Designing a minibinder against a bacterial hydrogenase maturation protease

A phenylalanine on one helix of this bacterial hydrogenase maturation protease marks the site studied here, among isoleucines, leucines and acidic side chains.

Target sequence: MSGEKIKKILIFGYGNVLRGDDGLGQMLSEKIEALRLEGVTCESDIQLEIEDSAIAAEHGIIVFADSSVDCKEPYEFTKLSPKESVSITSHSVAPEGILHLAGLCFNSSVQGYLLAIRGYEFNFFVDRISKQAEQNLNEAFEFLKGFISDNCEIHI

Starting binder, 88 residues: MSEREERRREKRRRFLVELMGEEELEIYEGLSDEELRERFIRKLREAAEAGDKVGVVRIIIIYAVMLSDKPREERERLLEELLEELNR

Backbone model:
Amino acid sequence: MSGEKIKKILIFGYGNVLRGDDGLGQMLSEKIEALRLEGVTCESDIQLEIEDSAIAAEHGIIVFADSSVDCKEPYEFTKLSPKESVSITSHSVAPEGILHLAGLCFNSSVQGYLLAIRGYEFNFFVDRISKQAEQNLNEAFEFLKGFISDNCEIHI
Amino acid sequence: MSEREERRREKRRRFLVELMGEEELEIYEGLSDEELRERFIRKLREAAEAGDKVGVVRIIIIYAVMLSDKPREERERLLEELLEELNR
């Protein structure tokens, strides 16, 4: 007797959209949100905070989407392990810290992944991404759609 | 007032309500800084006496989150004072 469960997936894109390619994470989250996929929640913010562990804890999978100056092109996708956060007085938390807090505070076993998108131009007060970063974003978007399809038990 | 600041407050409330419930949170929101500190010292001592190491850490995190609107230096001072009292 086996039943398939629909997993709840959270896409959390972060970065400063006014710093050129640093907006890649938020843009990816917005592209996924526009698909209106059942079982998928999308969040966007400038940074991750302790409080984001609560929404993370409500999902089976969280994918953190961010920009990177030095990951392999077009993107890198990595499974994360929980790690103790740097400081409880800081408002900013690393993705592994969110996973740690979700387990610690809410007894969650949420599985976390980092989708790092290669970026190139990070000038302040630039509210668009570079042409090369746009290509990487599109490839990450296609990848993430496939990942969601494989894990959500949804027919797209 | 900003849209981002409003979302941060919503996230904070969600986090706190999930951990302590809405009724308890509303009580804490009505306390002075000193009353809040005294309440959290009691909670920490009770958890420590019960050997609840995870509970001690959770209580500290909750207190830190409740201080989120304070300047960083004040948050650090208040957290240090809490931890000093626990170790007496």
């Amino acid at each position: 007797m086996s039943g398939e469960k629909i997993k709840k997936i959270l896409i959390f894109g972060y970065g400063n959209v006014l710093r050129g390619d640093d907006g890649l994470g938020q843009m990816l989250s917005e592209k996924i949100e526009a698909l209106r996929l059942e079982g998928v929640t999308c969040e966007s913010d400038i940074q991750l905070e302790i409080e984001d562990s609560a929404i993370a804890a409500e999902h089976g999978i969280i994918v953190f989407a961010d920009s990177s100056v030095d990951c392999k092109e077009p993107y890198e996708f990595t499974k994360l392990s929980p790690k103790e956060s740097v400081s409880i007085t800081s408002h900013s938390v690393a993705p592994e810290g969110i996973l740690h807090l979700a387990g610690l505070c809410f007894n969650s076993s949420v599985q976390g992944y980092l989708l790092a998108i290669r970026g190139y131009e990070f000038n302040f007060f630039v509210d668009r991404i570079s042409k090369q970063a746009e290509q990487n974003l599109n490839e990450a978007f296609e990848f993430l759609k496939g990942f969601i399809s494989d894990n959500c038990e949804i027919h797209i | 007032m900003s849209e981002r600041e409003e979302r941060r407050r919503e996230k904070r409330r969600r986090f706190l309500v999930e951990l302590m419930g809405e009724e308890e949170l509303e009580i804490y929101e009505g306390l002075s800084d000193e009353e809040l500190r005294e309440r959290f010292i009691r909670k920490l001592r009770e958890a420590a006496e019960a050997g609840d190491k995870v509970g001690v850490v959770r209580i500290i995190i909750i207190y830190a989150v409740m201080l989120s609107d304070k300047p960083r230096e004040e948050r650090e001072r208040l957290l240090e004072e809490l931890l000093e009292e626990l170790n007496r």

All structures and binding changes are computed, not measured in the lab. Each trial modifies the incumbent, the best design so far, and its replacements are kept only if the variant improves on it.

1. R4W, K11Y and R14W alter binder helix 1, where R4 forms salt bridges with target D45 and E49, K11 with D45 and D52, and R14 with E58. How does this variant bind compared with the starting design? Result: It is predicted to bind far more weakly. The pose shifts, W4 has no stable partner, and Y11 and W14 rest against target I55 and E58, respectively. Losing several charge pairs together is the likely cause.

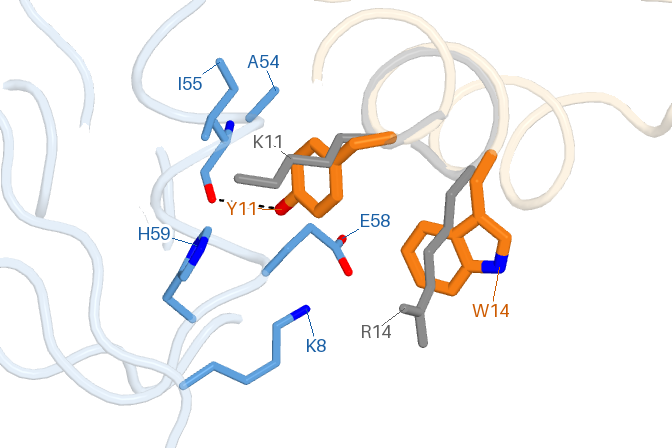
K11Y and R14W near target I55 and E58, with the old binder overlaid on the new pose (old side chains gray, new orange, target residues blue). Throughout, dashed lines are the polar contacts of just the one model drawn; only those that persist from model to model count as bonds in the text.

2. Binder E18, in helix 1, touches target F106 and lies near the like-charged E58. Binder R58, in helix 4, touches target C105 and hydrogen-bonds to N107 and the L104 backbone. What is the verdict on E18K with R58K? Result: Beneficial, as modelled, and both enter the incumbent. K18 lies against target A54 and F106, while K58 keeps only C105. Relief of charge repulsion is a plausible reason, though neither replacement is tested alone.

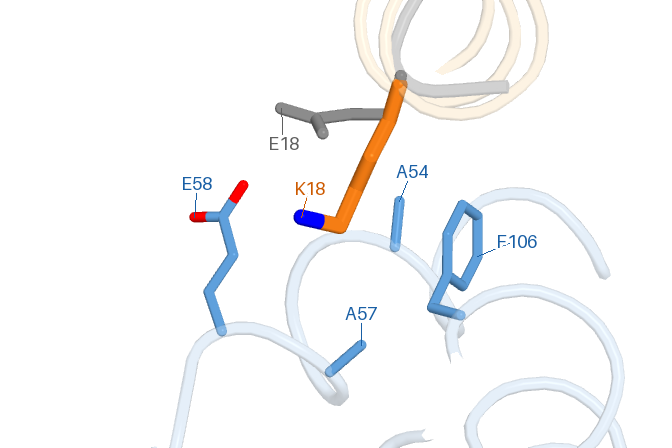
E18K beside target A54, E58 and F106.

3. Binder R4 pairs with target D45, K58 touches target C105, and L79, in helix 5, lies against target loop residues I88 and T89. Would R4F, K58G and L79E make a stronger or weaker binder? Result: Much weaker, by prediction. F4 makes no lasting contact, G58 only grazes target L104, and E79 hardly reaches the loop. Lost nonpolar contact may contribute, but the blame cannot be divided.

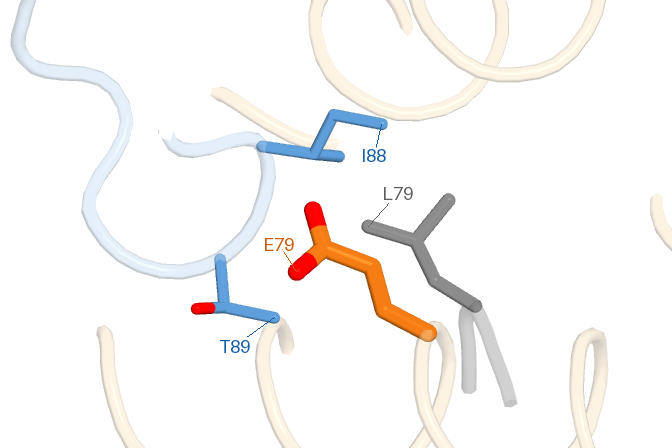
L79E beside target I88 and T89.

4. Binder I60, in helix 4, only brushes target I88. What affinity change is expected for I60K? Result: A predicted increase, so K60 joins the incumbent. The lysine also only brushes I88, so its own contacts do not explain the gain. Nearby, binder I61 regains contact with target C105, and binder K58 moves from C105 to L104, suggesting an indirect effect.

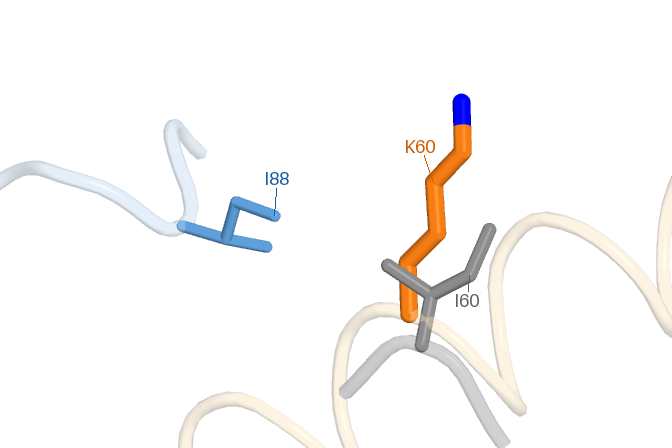
I60K near target I88.

5. Binder R4 still forms its salt bridge with target D45. Would R4Y help or hurt the interaction? Result: Neither, really, in the model, and the incumbent stays. Y4 just skims target D45 and E49. This salt bridge appears dispensable, which suggests that its loss alone does not account for trials 1 and 3.

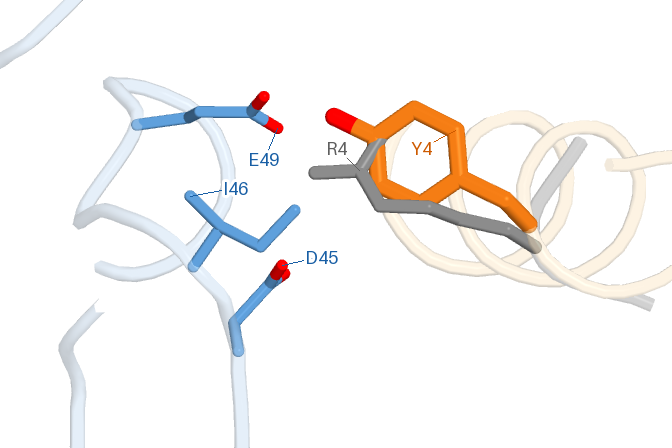
R4Y near target D45, I46 and E49.

6. Binder S68, in helix 4, hydrogen-bonds to target E51. How does the S68N variant bind compared with the incumbent? Result: It is predicted to bind about as well, and serine stays. N68 also hydrogen-bonds to E51, so either small polar side chain seems able to serve this carboxylate.

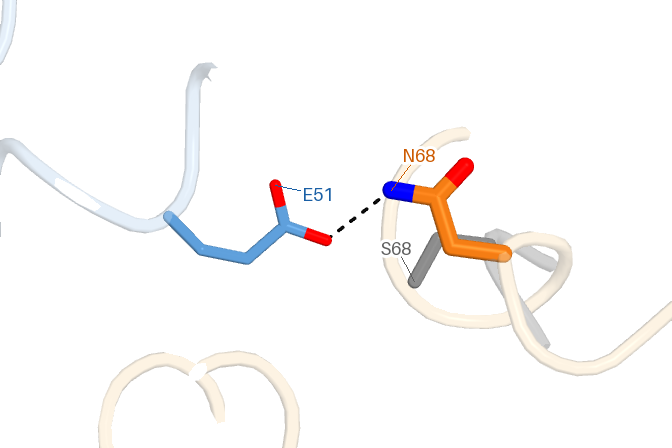
S68N beside target E51.

7. Binder I61, in helix 4, nestles against target L101 and C105. What is the verdict on I61T? Result: Detrimental to predicted binding. T61 makes only glancing contact with those residues and with target I50 and I88. Threonine is probably too small and polar to fill this hydrophobic patch.

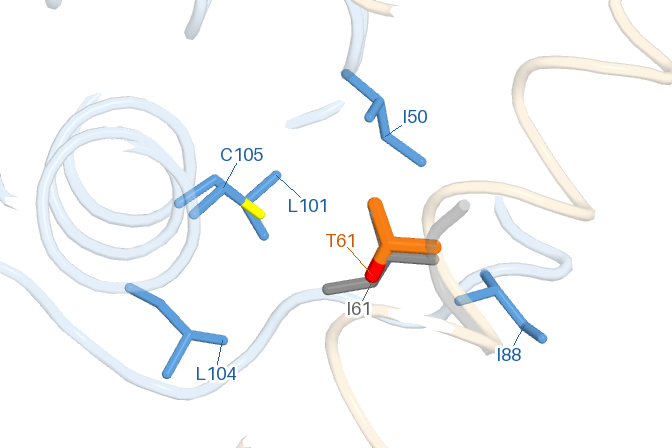
I61T among target I50, I88, L101 and C105.

8. Binder R8, in helix 1, forms a salt bridge with target E49, while binder L79 meets target I88 and T89. Would R8Q with L79Y give a stronger or weaker binder? Result: Weaker, as computed. Q8 hydrogen-bonds to target D45, Y79 keeps both loop contacts, and binder R4 picks up E49. Losing the R8 charge is a reasonable suspect, although the bulkier tyrosine may also matter.

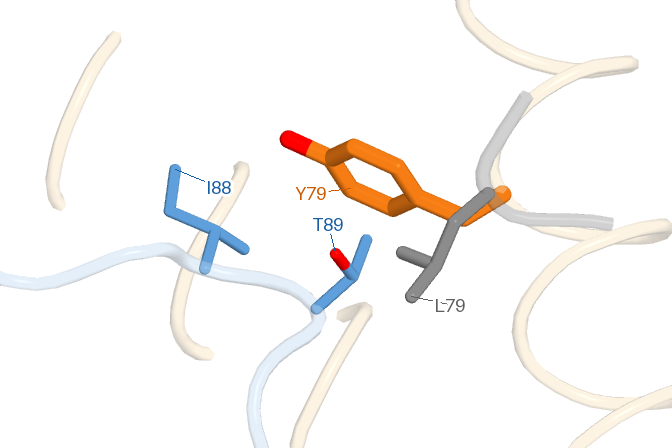
L79Y beside target I88 and T89.

9. Binder R72, in helix 5, lightly touches target H91. What affinity change is expected for R72G? Result: None to speak of is predicted, and arginine stays. G72 has no consistent target contact, but there was apparently little to lose.

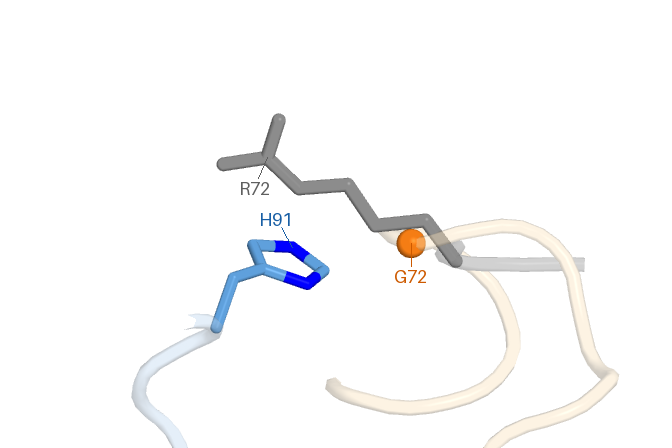
R72G near target H91.

10. In binder helix 1, R7 pairs with target E43 and hydrogen-bonds to the S44 backbone, while R14 leans on target A54 and I55. Binder I61 meets target L101 and C105. Would R7N, R14M and I61D together help or hurt? Result: They hurt predicted binding badly. No reliable pose emerges, so new contacts cannot be described. Placing aspartate in a hydrophobic patch is plausibly costly, in line with trial 7, but the other replacements may share the blame.

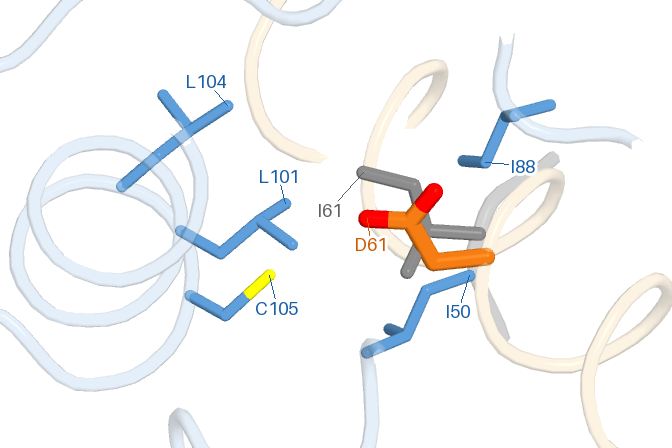
I61D with target I50, I88, L101 and C105.

11. Binder F15, in helix 1, sits among target I50, E51, A54 and F106. How does the F15E variant bind compared with the incumbent? Result: Far more weakly, by prediction, and in a different pose. E15 touches target A54, I55 and the like-charged E58, and hydrogen-bonds to the I55 backbone. The replacement probably removes a hydrophobic anchor while adding negative charge to an acidic neighborhood.

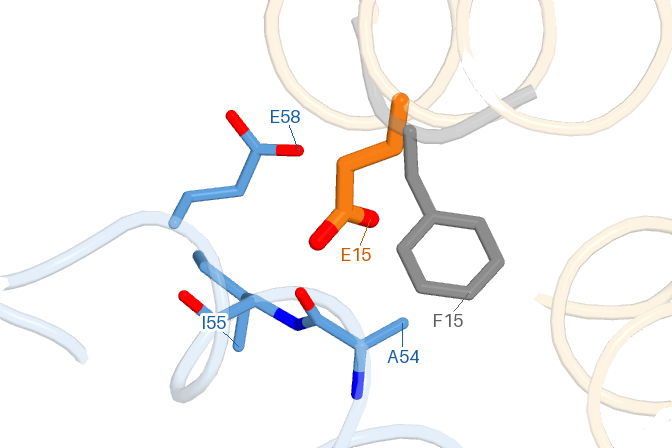
F15E near target A54, I55 and E58, with the old binder overlaid on the new pose.

12. Binder F15 occupies that same pocket, and R75, in binder helix 5, hydrogen-bonds to the backbone of target I88. What is the verdict on F15L with R75I? Result: Strongly detrimental in the model. L15 keeps target E51, A54 and F106 but misses I50, and I75 merely grazes target T89. Binder I61 also loses target L101 and C105. Either replacement could be loosening the interface.

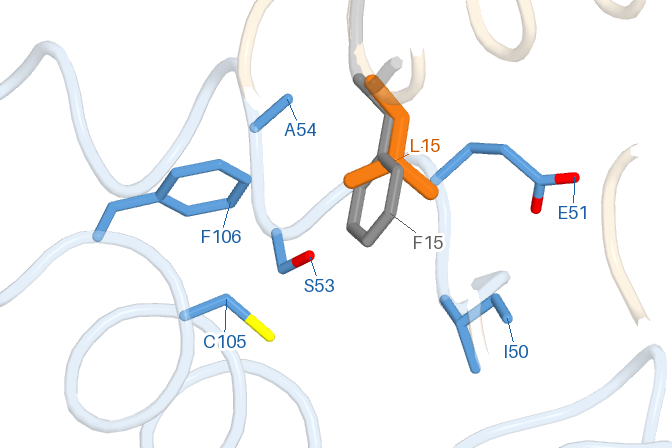
F15L among target I50, E51, A54 and F106.

13. Binder R12 (helix 1), V57 (helix 4) and L83 (helix 5) make marginal contact with target E51, L104 and I88, respectively. Would R12E, V57Y and L83F make a stronger or weaker binder? Result: Much weaker, as predicted. E12 lies against the like-charged E51, Y57 reaches I88 and L104, and F83 finds no stable partner. Binder I61 again loses target L101 and C105. Repulsion and crowding by the tyrosine are both possible causes.

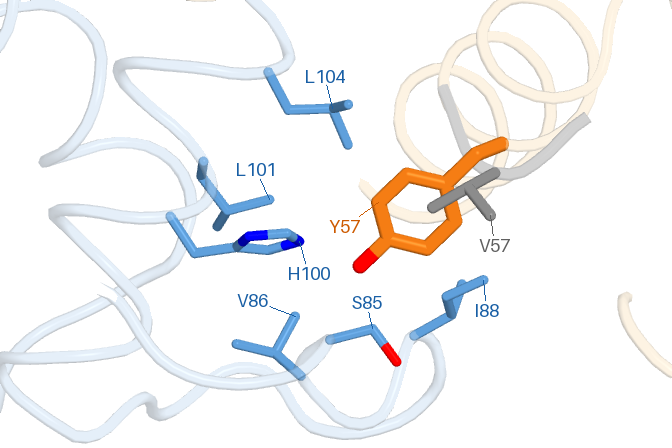
V57Y near target I88, L101 and L104.

14. Binder R8 pairs with target E49. What affinity change is expected for R8Y? Result: A predicted decrease. Y8 rests against target E49 and E51 and hydrogen-bonds to E51, while binder I61 loses target C105. Together with trial 8, this suggests that a neutral hydrogen bond does not make up for the salt bridge.

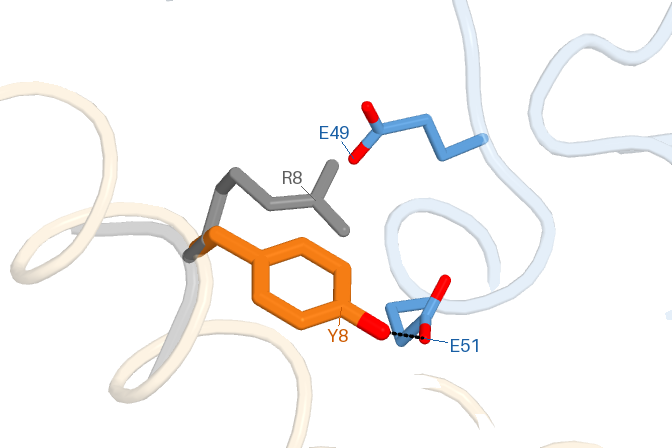
R8Y beside target E49 and E51.

15. Binder F15 contacts target I50, E51, A54 and F106. Would F15L alone help or hurt? Result: It hurts greatly in the prediction. L15 retains only E51 and F106, and new salt bridges from binder K11 and R12 do not compensate. Hydrophobicity alone seems insufficient without the ring's size and shape. This replacement could account for trial 12, leaving the effect of R75I unknown.

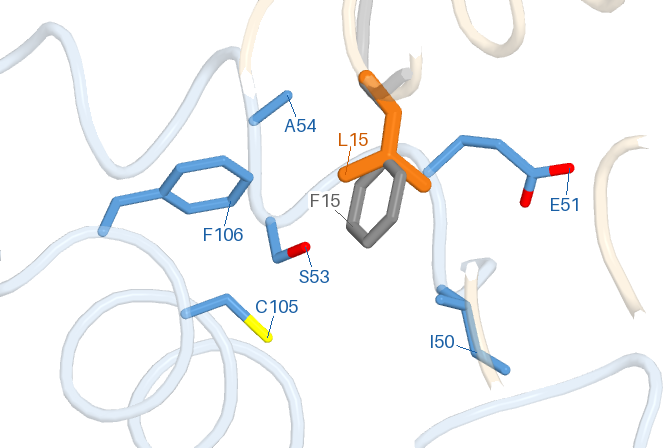
F15L with target I50, E51, A54 and F106.

16. In binder helix 1, R4 pairs with target D45, R14 leans on target A54 and I55, and L19 touches target C105 and F106. How does a variant with R4Y, R14F and L19M bind compared with the incumbent? Result: It is predicted to bind more tightly, and all three are kept. Y4 skims target D45 and E49, F14 covers target A54, I55 and E58, and M19 preserves the leucine's contacts. Binder K18 gains a salt bridge with target E58. Since R4Y alone is neutral, the gain probably involves a better fit from F14, M19 or both.

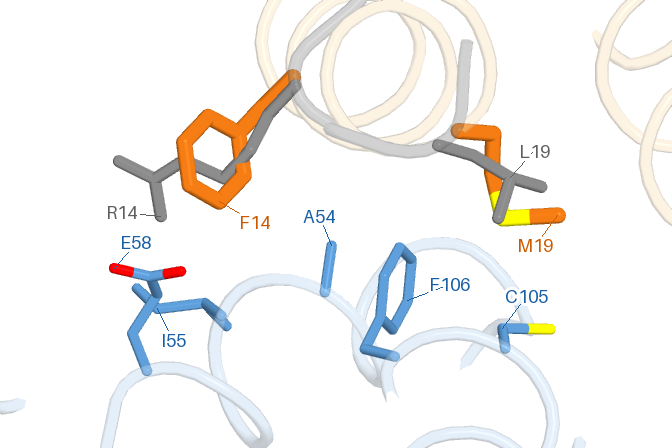
R14F and L19M near target A54, I55, E58, C105 and F106.

The best design comes from trial 16. It carries R4Y, R14F, E18K, L19M, R58K and I60K, and is predicted to bind far better than the start, with a confidently modelled interface.

Final sequence: MSEYEERRREKRRFFLVKMMGEEELEIYEGLSDEELRERFIRKLREAAEAGDKVGVVKIKIIYAVMLSDKPREERERLLEELLEELNR

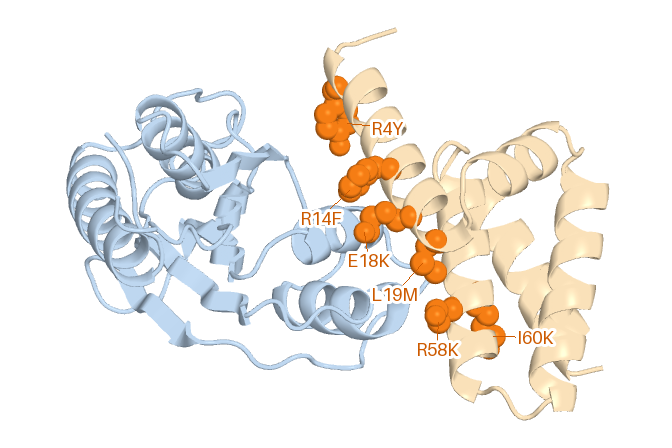
The final complex, with the target pale blue, the binder pale orange and side chains that differ from the start as orange spheres.

The predictions favor a hydrophobic center built on binder F15, against target I50, E51, A54 and F106, and binder I61, against target L101 and C105. Binder F14, M19, A64, V65 and L79 extend this nonpolar surface, though their individual contributions are untested.

Around that center, the predictions favor positive side chains facing the target's acids: binder R8 with E49, K11 with D45 and D52, and K18 with E58. Of these, only R8 is tested alone. Lysine is also preferred to isoleucine at binder position 60, for unclear reasons, while positions 4, 68 and 72 tolerate the single replacements tried.

The changes to avoid in the binder are shrinking F15 or I61, making either polar, and removing the charge of R8. The combined trials also caution against stripping several salt bridges at once or placing acidic side chains beside target E51 and E58.